# A helical minibinder against a phage holin

The starting design is a 91-residue minibinder, modelled with its long first helix lying along the helices of its target, a holin from an uncultured Caudovirales phage.

Target sequence: MDNQQLFNLVVTFAGFLAVYVFNSITSKIQKLEDKINDLPHNYVIKDDYRADIAEVKAILKQIFDKLDNKQDKP

Starting design: SPFFSPSQQATLAHIAFVFAVLAFILYILDQLSDLVDSIGKYMYYEDIVRKSGGRSKRGRRMARYYRRRIKRIIRRIIRKMRDHPELVDAL

In silico complex, binder last:
Amino acid sequence: MDNQQLFNLVVTFAGFLAVYVFNSITSKIQKLEDKINDLPHNYVIKDDYRADIAEVKAILKQIFDKLDNKQDKP
Amino acid sequence: SPFFSPSQQATLAHIAFVFAVLAFILYILDQLSDLVDSIGKYMYYEDIVRKSGGRSKRGRRMARYYRRRIKRIIRRIIRKMRDHPELVDAL
């Protein structure tokens, strides 16, 4: 097998593997959305724990804002 | 090694970087999934404590555990992003 044949084989295999991984990522995103939607949205949270939940929400918002800003790149 | 041409080497390097970005995305998604699961469990044990009038020691212990786990996961995500700024910029 010469160097061009090996290079073509590696690139072709990498291409199929990248498609497989991309499909896996898409599936994981859908499952994550499903988990978020399955959280009890009518769940009552006492005022005693509101500050703890607000802290978690603020940190999650920071993470999602960072990811969202990256999606807007050209 | 000169086995591959300079253009072939550049192509292989770009492919390697793409897979580094894909692996980074998979790690973040796994951590986010664990985070959502932990939030659900925190809410579950908080409800147990509420329904018991604060008398469930196991409920308080488990709620405290998952609250701390949530914070750990968030810090882990932030640290991973700080450790790999070139991968974050690729997103």
């Amino acid at each position: 097998m010469d160097n061009q044949q090996l290079f073509n084989l590696v690139v072709t295999f990498a291409g199929f593997l990248a498609v497989y991984v991309f499909n896996s990522i898409t599936s994981k995103i859908q499952k994550l959305e499903d988990k978020i939607n399955d959280l009890p949205h009518n769940y009552v949270i006492k005022d005693d724990y509101r500050a703890d939940i607000a802290e978690v929400k603020a940190i999650l918002k920071q993470i999602f804002d960072k990811l969202d800003n990256k999606q807007d790149k050209p | 090694s000169p086995f591959f041409s300079p253009s072939q080497q550049a192509t292989l390097a770009h492919i390697a970087f793409v897979f580094a970005v894909l692996a980074f995305i998979l790690y973040i998604l796994d951590q986010l999934s664990d985070l959502v699961d932990s939030i659900g469990k925190y809410m579950y044990y908080e409800d147990i404590v509420r329904k018991s009038g604060g008398r469930s020691k196991r409920g308080r212990r488990m709620a405290r555990y998952y609250r701390r786990r949530i914070k750990r996961i968030i810090r882990r995500i932030i640290r991973k992003m700080r450790d790999h700024p070139e991968l974050v910029d690729a997103l």

Every structure and every effect on binding described here comes from computation, not experiment. Target residues are always labelled as such; all others belong to the binder.

At the N-terminus, F3, F4, Q8, T11 and L12 gather around target N3, Q4, L6 and F7. Along the first helix, F19, L22, I25, L26 and L29 form a hydrophobic stripe, and D30 and D37 make salt bridges with target K28 and K35. The second helix brings R67, I70 and I74 against target D52, V56 and I59. Each mutant is made from, and compared with, the best design so far, called the incumbent.

## The second helix and the central stripe

Mutant 1, I74V/L91F, shortens an isoleucine touching target I59 and replaces the terminal leucine, which rests on target L67 and K70. Predicted affinity is essentially unchanged, and the starting design stays. V74 now meets target D52 and F91 meets target I63, apparently an even exchange of contacts.

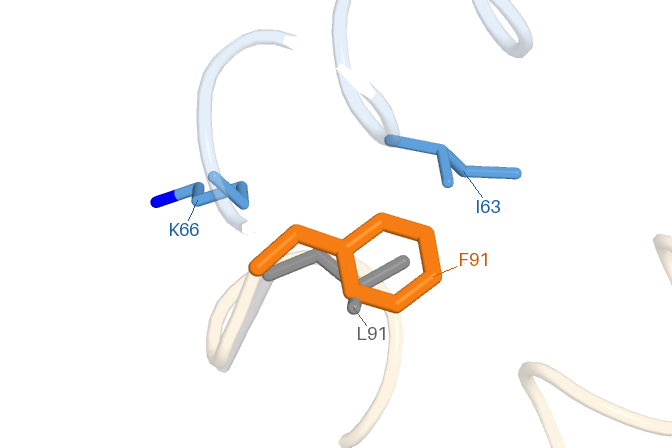
L91F near target I63 and K66, with the old binder overlaid on the new pose, the old side chain gray, the new one orange and target residues blue. The close-ups each come from a single predicted structure, whose polar contacts are dashed; the discussion ignores those that don't recur across predictions.

Mutant 2, L29M/L32E, changes two leucines: L29 lies against target I25 and I29, and L32 against target L32. The modelled interface deteriorates sharply. M29 touches target K28 and I29, while E32 sits against target L60. A carboxylate on a hydrophobic surface is a plausible cost, though the methionine may contribute.

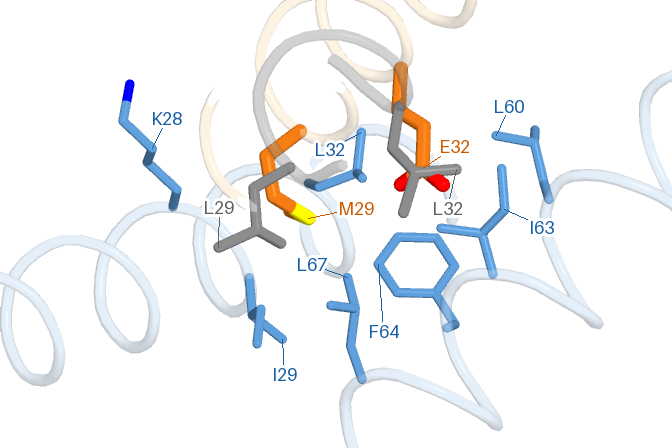
L29M and L32E among target K28, I29, L32, L60 and I63.

Mutant 3, R67D/I74R, reverses a charge paired with target D52 and puts arginine where isoleucine touches target I59. Predicted affinity rises, and this becomes the incumbent. In a shifted pose, D67 forms a salt bridge with target K46 and a hydrogen bond with target Y49, while R74 takes over target D52. L32 moves onto target V56 and I59. The pair probably suits this patch by giving both its basic and its acidic side a partner.

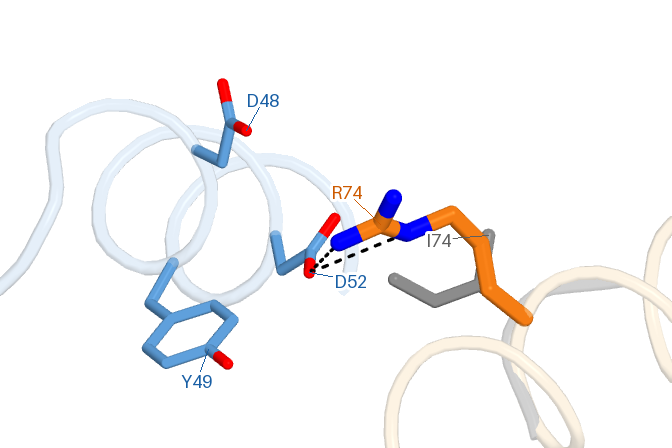
I74R with target D48, Y49 and D52, the old binder overlaid on the new pose.

## Aromatic contacts on the first helix and N-terminal loop

Mutant 4, F4L/Y42R, removes two rings, F4 from target L6 and F7 and Y42 from target K46 and Y49. The pair is predicted to destabilize the complex. L4 has no lasting contact, R42 keeps only target Y49, and D67 loses its salt bridge. A positive charge near target K46 may disturb that pairing.

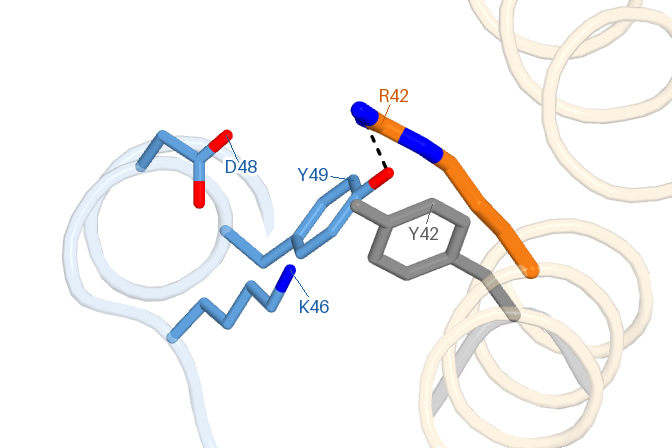
Y42R beside target K46, D48 and Y49.

In mutant 5, F19P/L91F, the old phenylalanine covers target A14, L17 and A18, and the leucine's backbone hydrogen-bonds to target Q62 and K66. Predicted affinity falls. P19 loses steady contact, and F91 trades those bonds for target I63. Proline is the likelier culprit, since it disrupts helices and L91F is tolerated in mutant 1, albeit in another background.

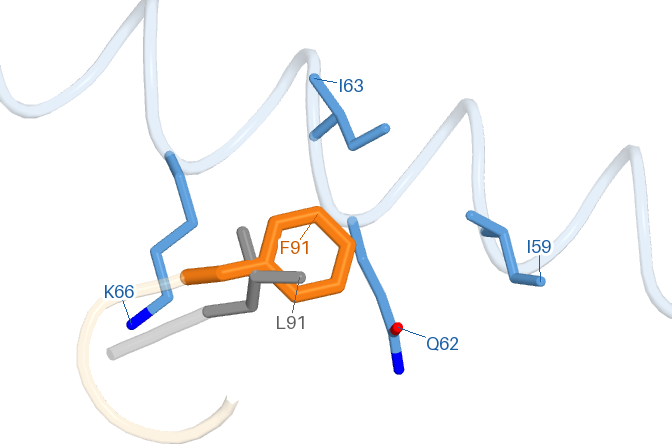
L91F with target I59, Q62, I63 and K66.

## The middle of the first helix

Mutant 6, V36S/R74Y, alters a valine nestled among target L32, K35, I36 and V56, along with the arginine paired with target D52. The modelled interface deteriorates. S36 retains only target K35, and Y74 finds no steady partner. Lost hydrophobic burial and lost charge pairing could both matter.

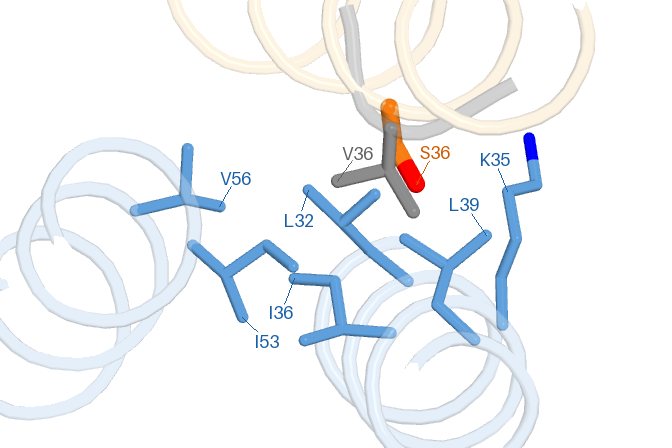
V36S amid target L32, K35, I36 and V56.

Mutant 7 is Q31E/L32K/K41D. Only L32 has steady target contacts beforehand, with target V56 and I59. The combination is predicted to stabilize the complex, and all three mutations join R67D/I74R in the incumbent. K32 keeps both contacts and adds a salt bridge with target E55, while E31 and D41 remain unengaged. Lysine's methylenes can cover hydrophobic surface as its tip reaches an acid, a likely explanation, although no mutant isolates it.

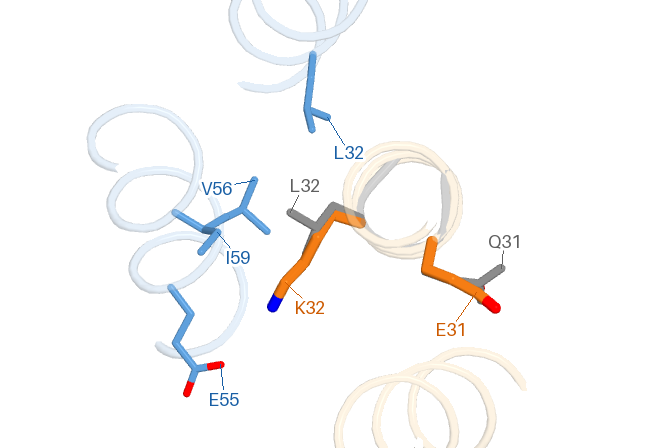
L32K and Q31E with target L32, E55, V56 and I59.

Mutant 8, D37T/L91W, replaces the aspartate paired with target K35 and the leucine whose backbone bonds to target Q62. Predicted affinity falls steeply. The pose shifts, T37 only grazes target K35, and W91 holds no steady contact. Losing polar links at two separate sites may let the binder slip.

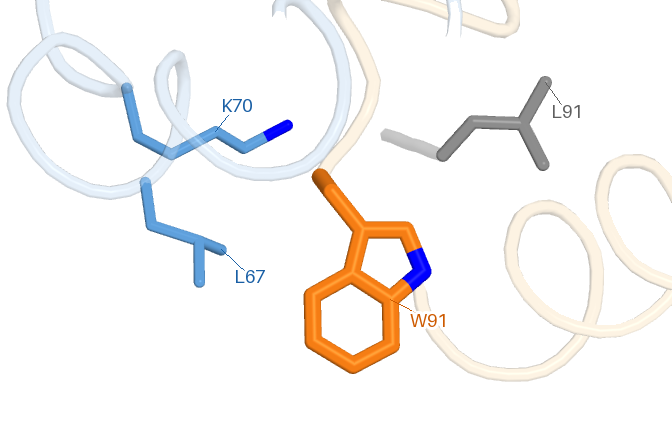
L91W with target L67 and K70, the old binder overlaid on the new pose.

Mutant 9, D30V/Y42Q, changes the partner of target K28 and the ring lying against target K46 and Y49. The modelled interface deteriorates badly. V30 merely brushes target V21, Q42 keeps only target Y49, and F3 loses its contacts as the pose moves. The salt bridge and the ring may both help hold the helix in register.

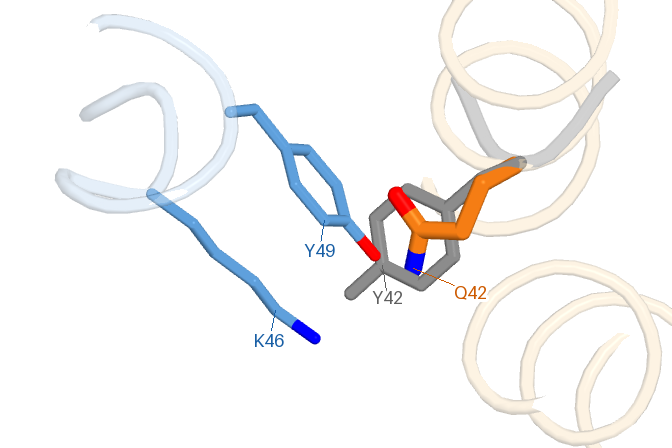
Y42Q with target K46 and Y49, the old binder overlaid on the new pose.

## Contacts at the target's N-terminus and central loop

In mutant 10, Q8S/D47E, both original residues make hydrogen bonds: Q8 to target Q4, while also touching target F7, and D47 to target Y43. A large fall in predicted affinity follows. S8 still touches target F7, but both bonds vanish and the pose shifts. Polarity is conserved, so side-chain length probably matters at one or both sites.

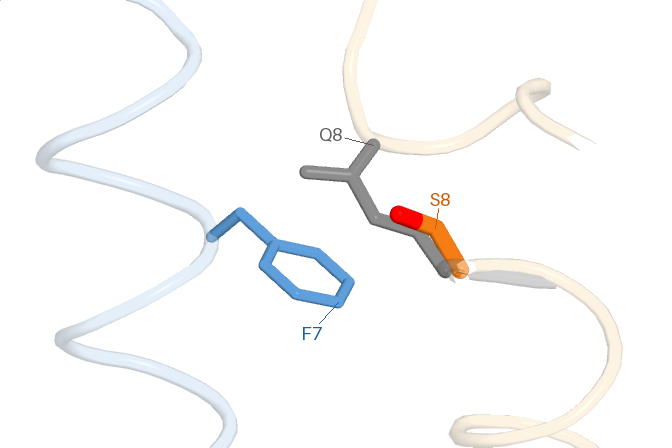
Q8S beside target F7, the old binder overlaid on the new pose.

Mutant 11, R50K/D67R, changes an arginine with no steady partner and the aspartate that engages target K46 and Y49. It is predicted to destabilize the complex strongly. Neither new residue holds a contact, and L91 loses its backbone bond. The charge reversal is the likely cause: R67 would repel target K46, and its original partner, target D52, is now paired with R74.

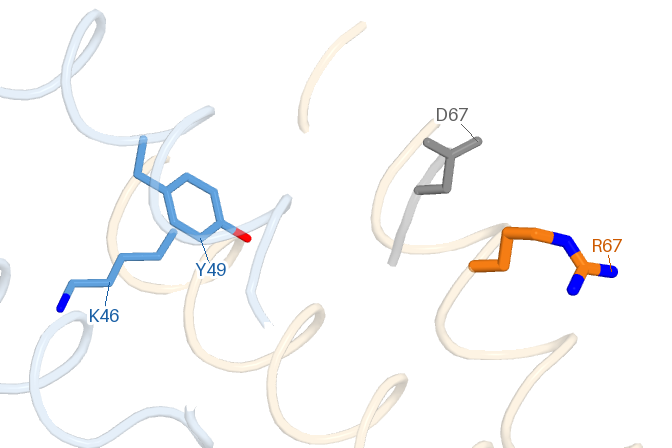
D67R with target K46 and Y49.

Mutant 12, L12Y/I70W/L91H, puts rings at positions contacting target F7, Y49 and Q62, respectively. The modelled interface deteriorates greatly. In a shifted pose, Y12 reaches target V10 as well as F7, but W70 disengages and H91 only skims target K66. The added bulk may not fit the incumbent's arrangement.

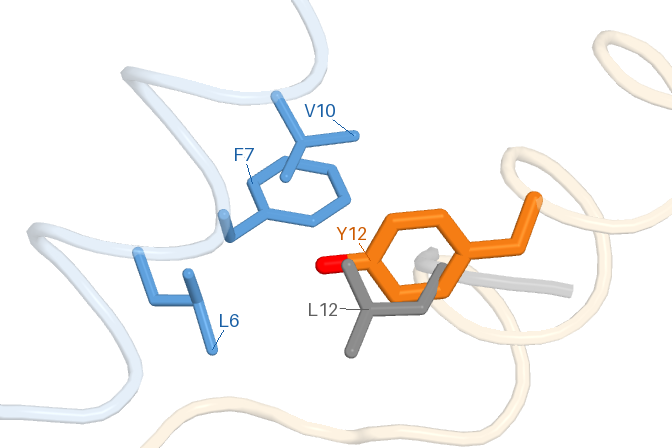
L12Y near target L6, F7 and V10.

Mutant 13 is I39L/A90E. I39 rests on target Y49 and I53, and the backbone of A90 bonds to target K66. Predicted affinity falls sharply. L39 faces target L39, Y43 and I45 instead, while E90 scarcely reaches target K66 despite their opposite charges. Altered branching may redirect the packing, though the lost backbone bond could matter too.

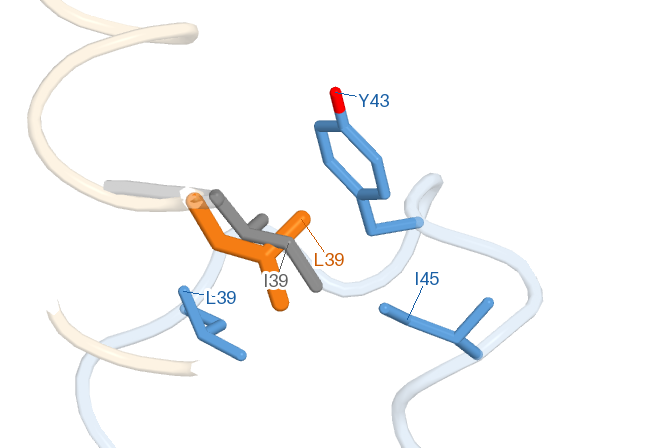
I39L with target L39, Y43 and I45, the old binder overlaid on the new pose.

## The binder's terminal loops

Mutant 14, F4W/L91Q, enlarges the ring on target L6 and F7 and changes the residue bonded to target Q62. The complex is predicted to be much less stable. W4 keeps the same partners, whereas Q91 has no steady one. This points tentatively to the C-terminus, although an awkward fit of tryptophan cannot be excluded.

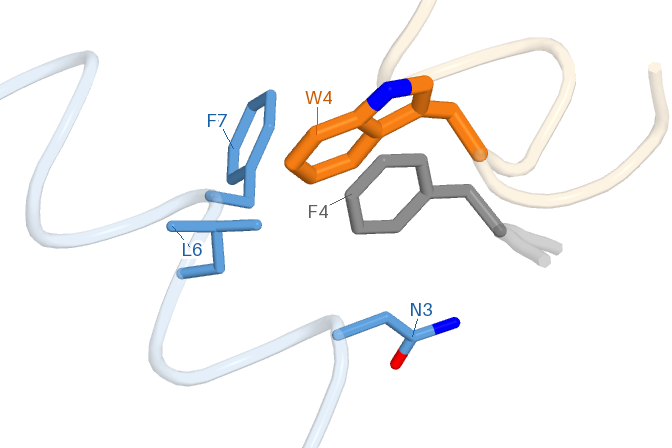
F4W near target N3, L6 and F7.

Mutant 15, F4D/K32Y, replaces that same phenylalanine and the lysine contacting target E55, V56 and I59. Predicted affinity holds about level, so the incumbent stays. D4 disengages, but F3 picks up target F7. Y32 hydrogen-bonds to target E55 and still covers target V56 and I59. A neighbor seems to stand in for F4 while tyrosine does much of lysine's job, though opposing effects could also cancel.

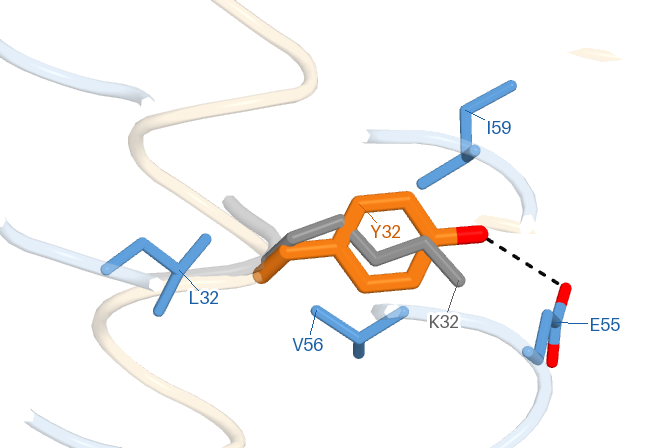
K32Y with target L32, E55, V56 and I59.

## The hydrophobic stripe and its polar flanks

Mutant 16 is Q8F/F19L/L29S. Q8 contacts target Q4 and F7; F19 covers target A14, L17 and A18; and L29 lies among target I25, I29 and I63. The modelled interface deteriorates severely. F8 keeps target F7 without the hydrogen bond, L19 hardly reaches target L17, and S29 has no steady partner. Thinning the hydrophobic stripe probably accounts for part of the loss.

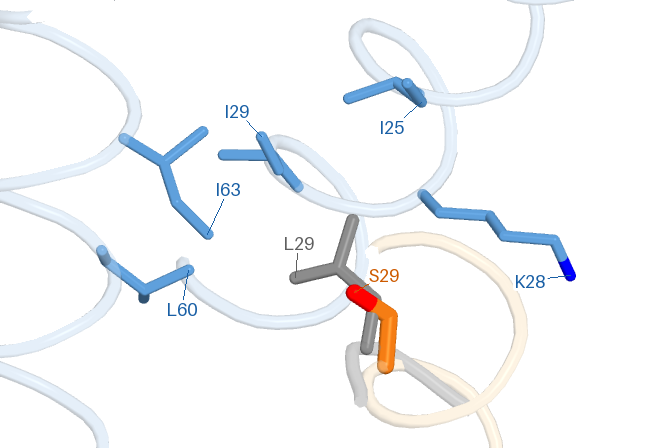
L29S among target I25, K28, I29, L60 and I63.

Mutant 17, D30A/D67E/A90L, changes the acids paired with target K28 and K46, the latter also bonded to target Y49, and the alanine bonded to target K66. Predicted affinity falls far below the incumbent's. The binder cannot be placed reliably, so there are no contacts to explain the result.

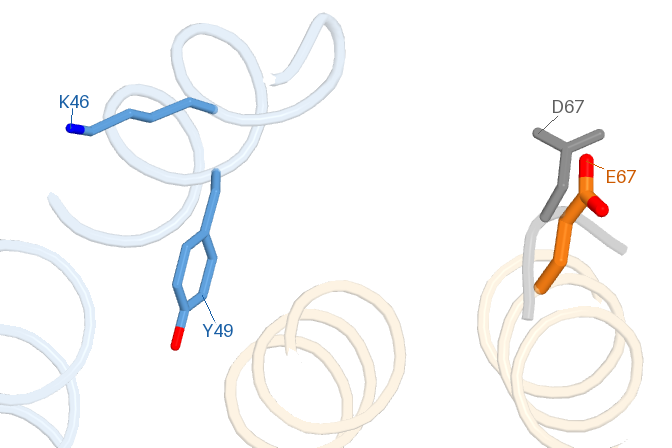
D67E with target K46 and Y49.

Mutant 18, F19M/V36L, exchanges the ring over target A14, L17 and A18 and the valine among target L32, K35, I36 and V56. Together they are predicted to destabilize the complex greatly. M19 loses target A14, and L36 leaves its cluster for target Y49. Both remain hydrophobic, which suggests that shape matters too.

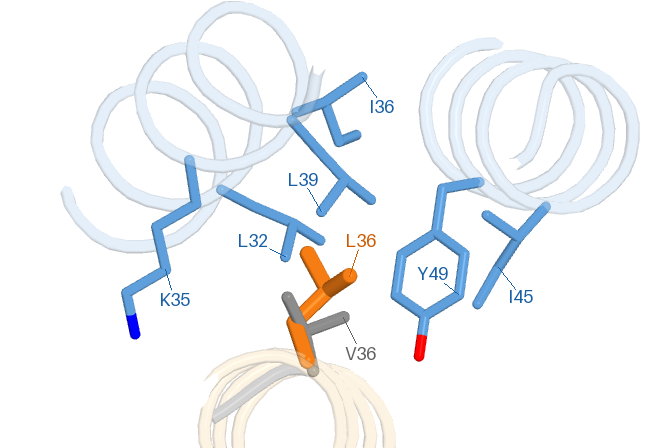
V36L with target L32, K35, I36 and Y49, the old binder overlaid on the new pose.

Mutant 19, Q8L/L35F, replaces the glutamine at target Q4 and F7 and a leucine touching target D52. The modelled interface deteriorates sharply. L8 keeps only target F7, F35 moves to target Y49, and F3 loses its contacts in a shifted pose. The missing hydrogen bond, the larger ring or both may displace the helix.

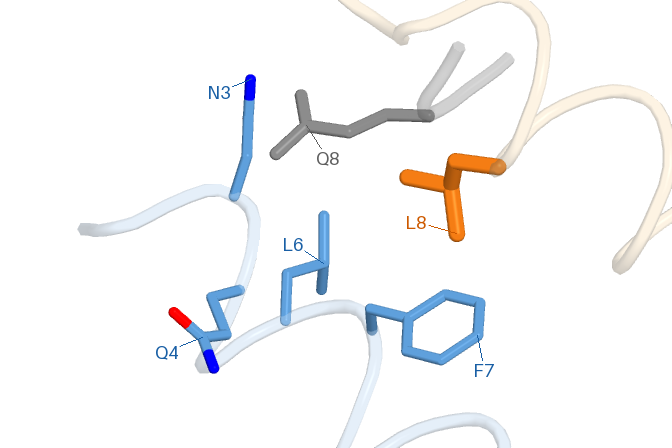
Q8L near target N3, Q4, L6 and F7.

## What this target wants from a binder

The best design overall is mutant 7, carrying Q31E/L32K/K41D/R67D/I74R. Its interface is modelled with confidence, and its predicted affinity is far above that of the starting design.

Final design: SPFFSPSQQATLAHIAFVFAVLAFILYILDEKSDLVDSIGDYMYYEDIVRKSGGRSKRGRRMARYYDRRIKRIRRRIIRKMRDHPELVDAL

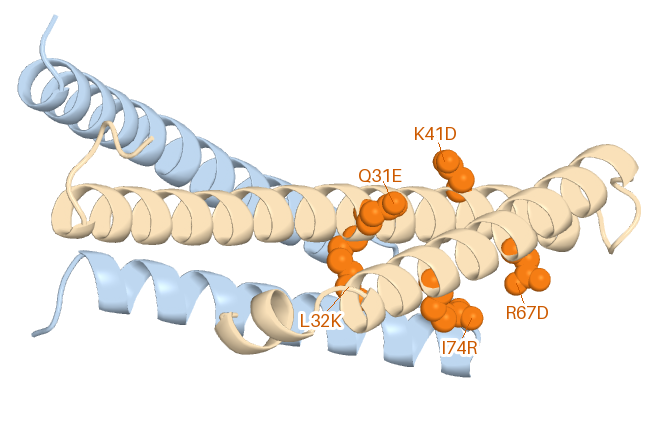
The whole final complex, with the target pale blue, the binder pale orange and side chains that differ from the start as orange spheres.

The predictions favor a long, closely fitted hydrophobic face: F19 over target A14, L17 and A18, then L22, I25, L26 and L29 around target I25, followed by β-branched V36 and I39 and aromatic Y42. Around it they favor complementary charges, with aspartates at 30, 37 and 67 for target K28, K35 and K46, and arginine at 74 for target D48 and D52. Position 32 appears to suit a side chain with a nonpolar body and a tip that can bond to target E55, such as lysine or tyrosine. Hydrogen bonds from Q8, D47 and the backbones of A90 and L91 complete the modelled interface.

The predictions disfavor proline or small polar residues in the hydrophobic face, an acid at 32, a positive charge near target K46, and removal of the flanking salt bridges. Even conservative swaps such as V36L, I39L and D47E occur in mutants with much lower predicted affinity. Because every mutant combines mutations, these preferences for individual positions remain inferences.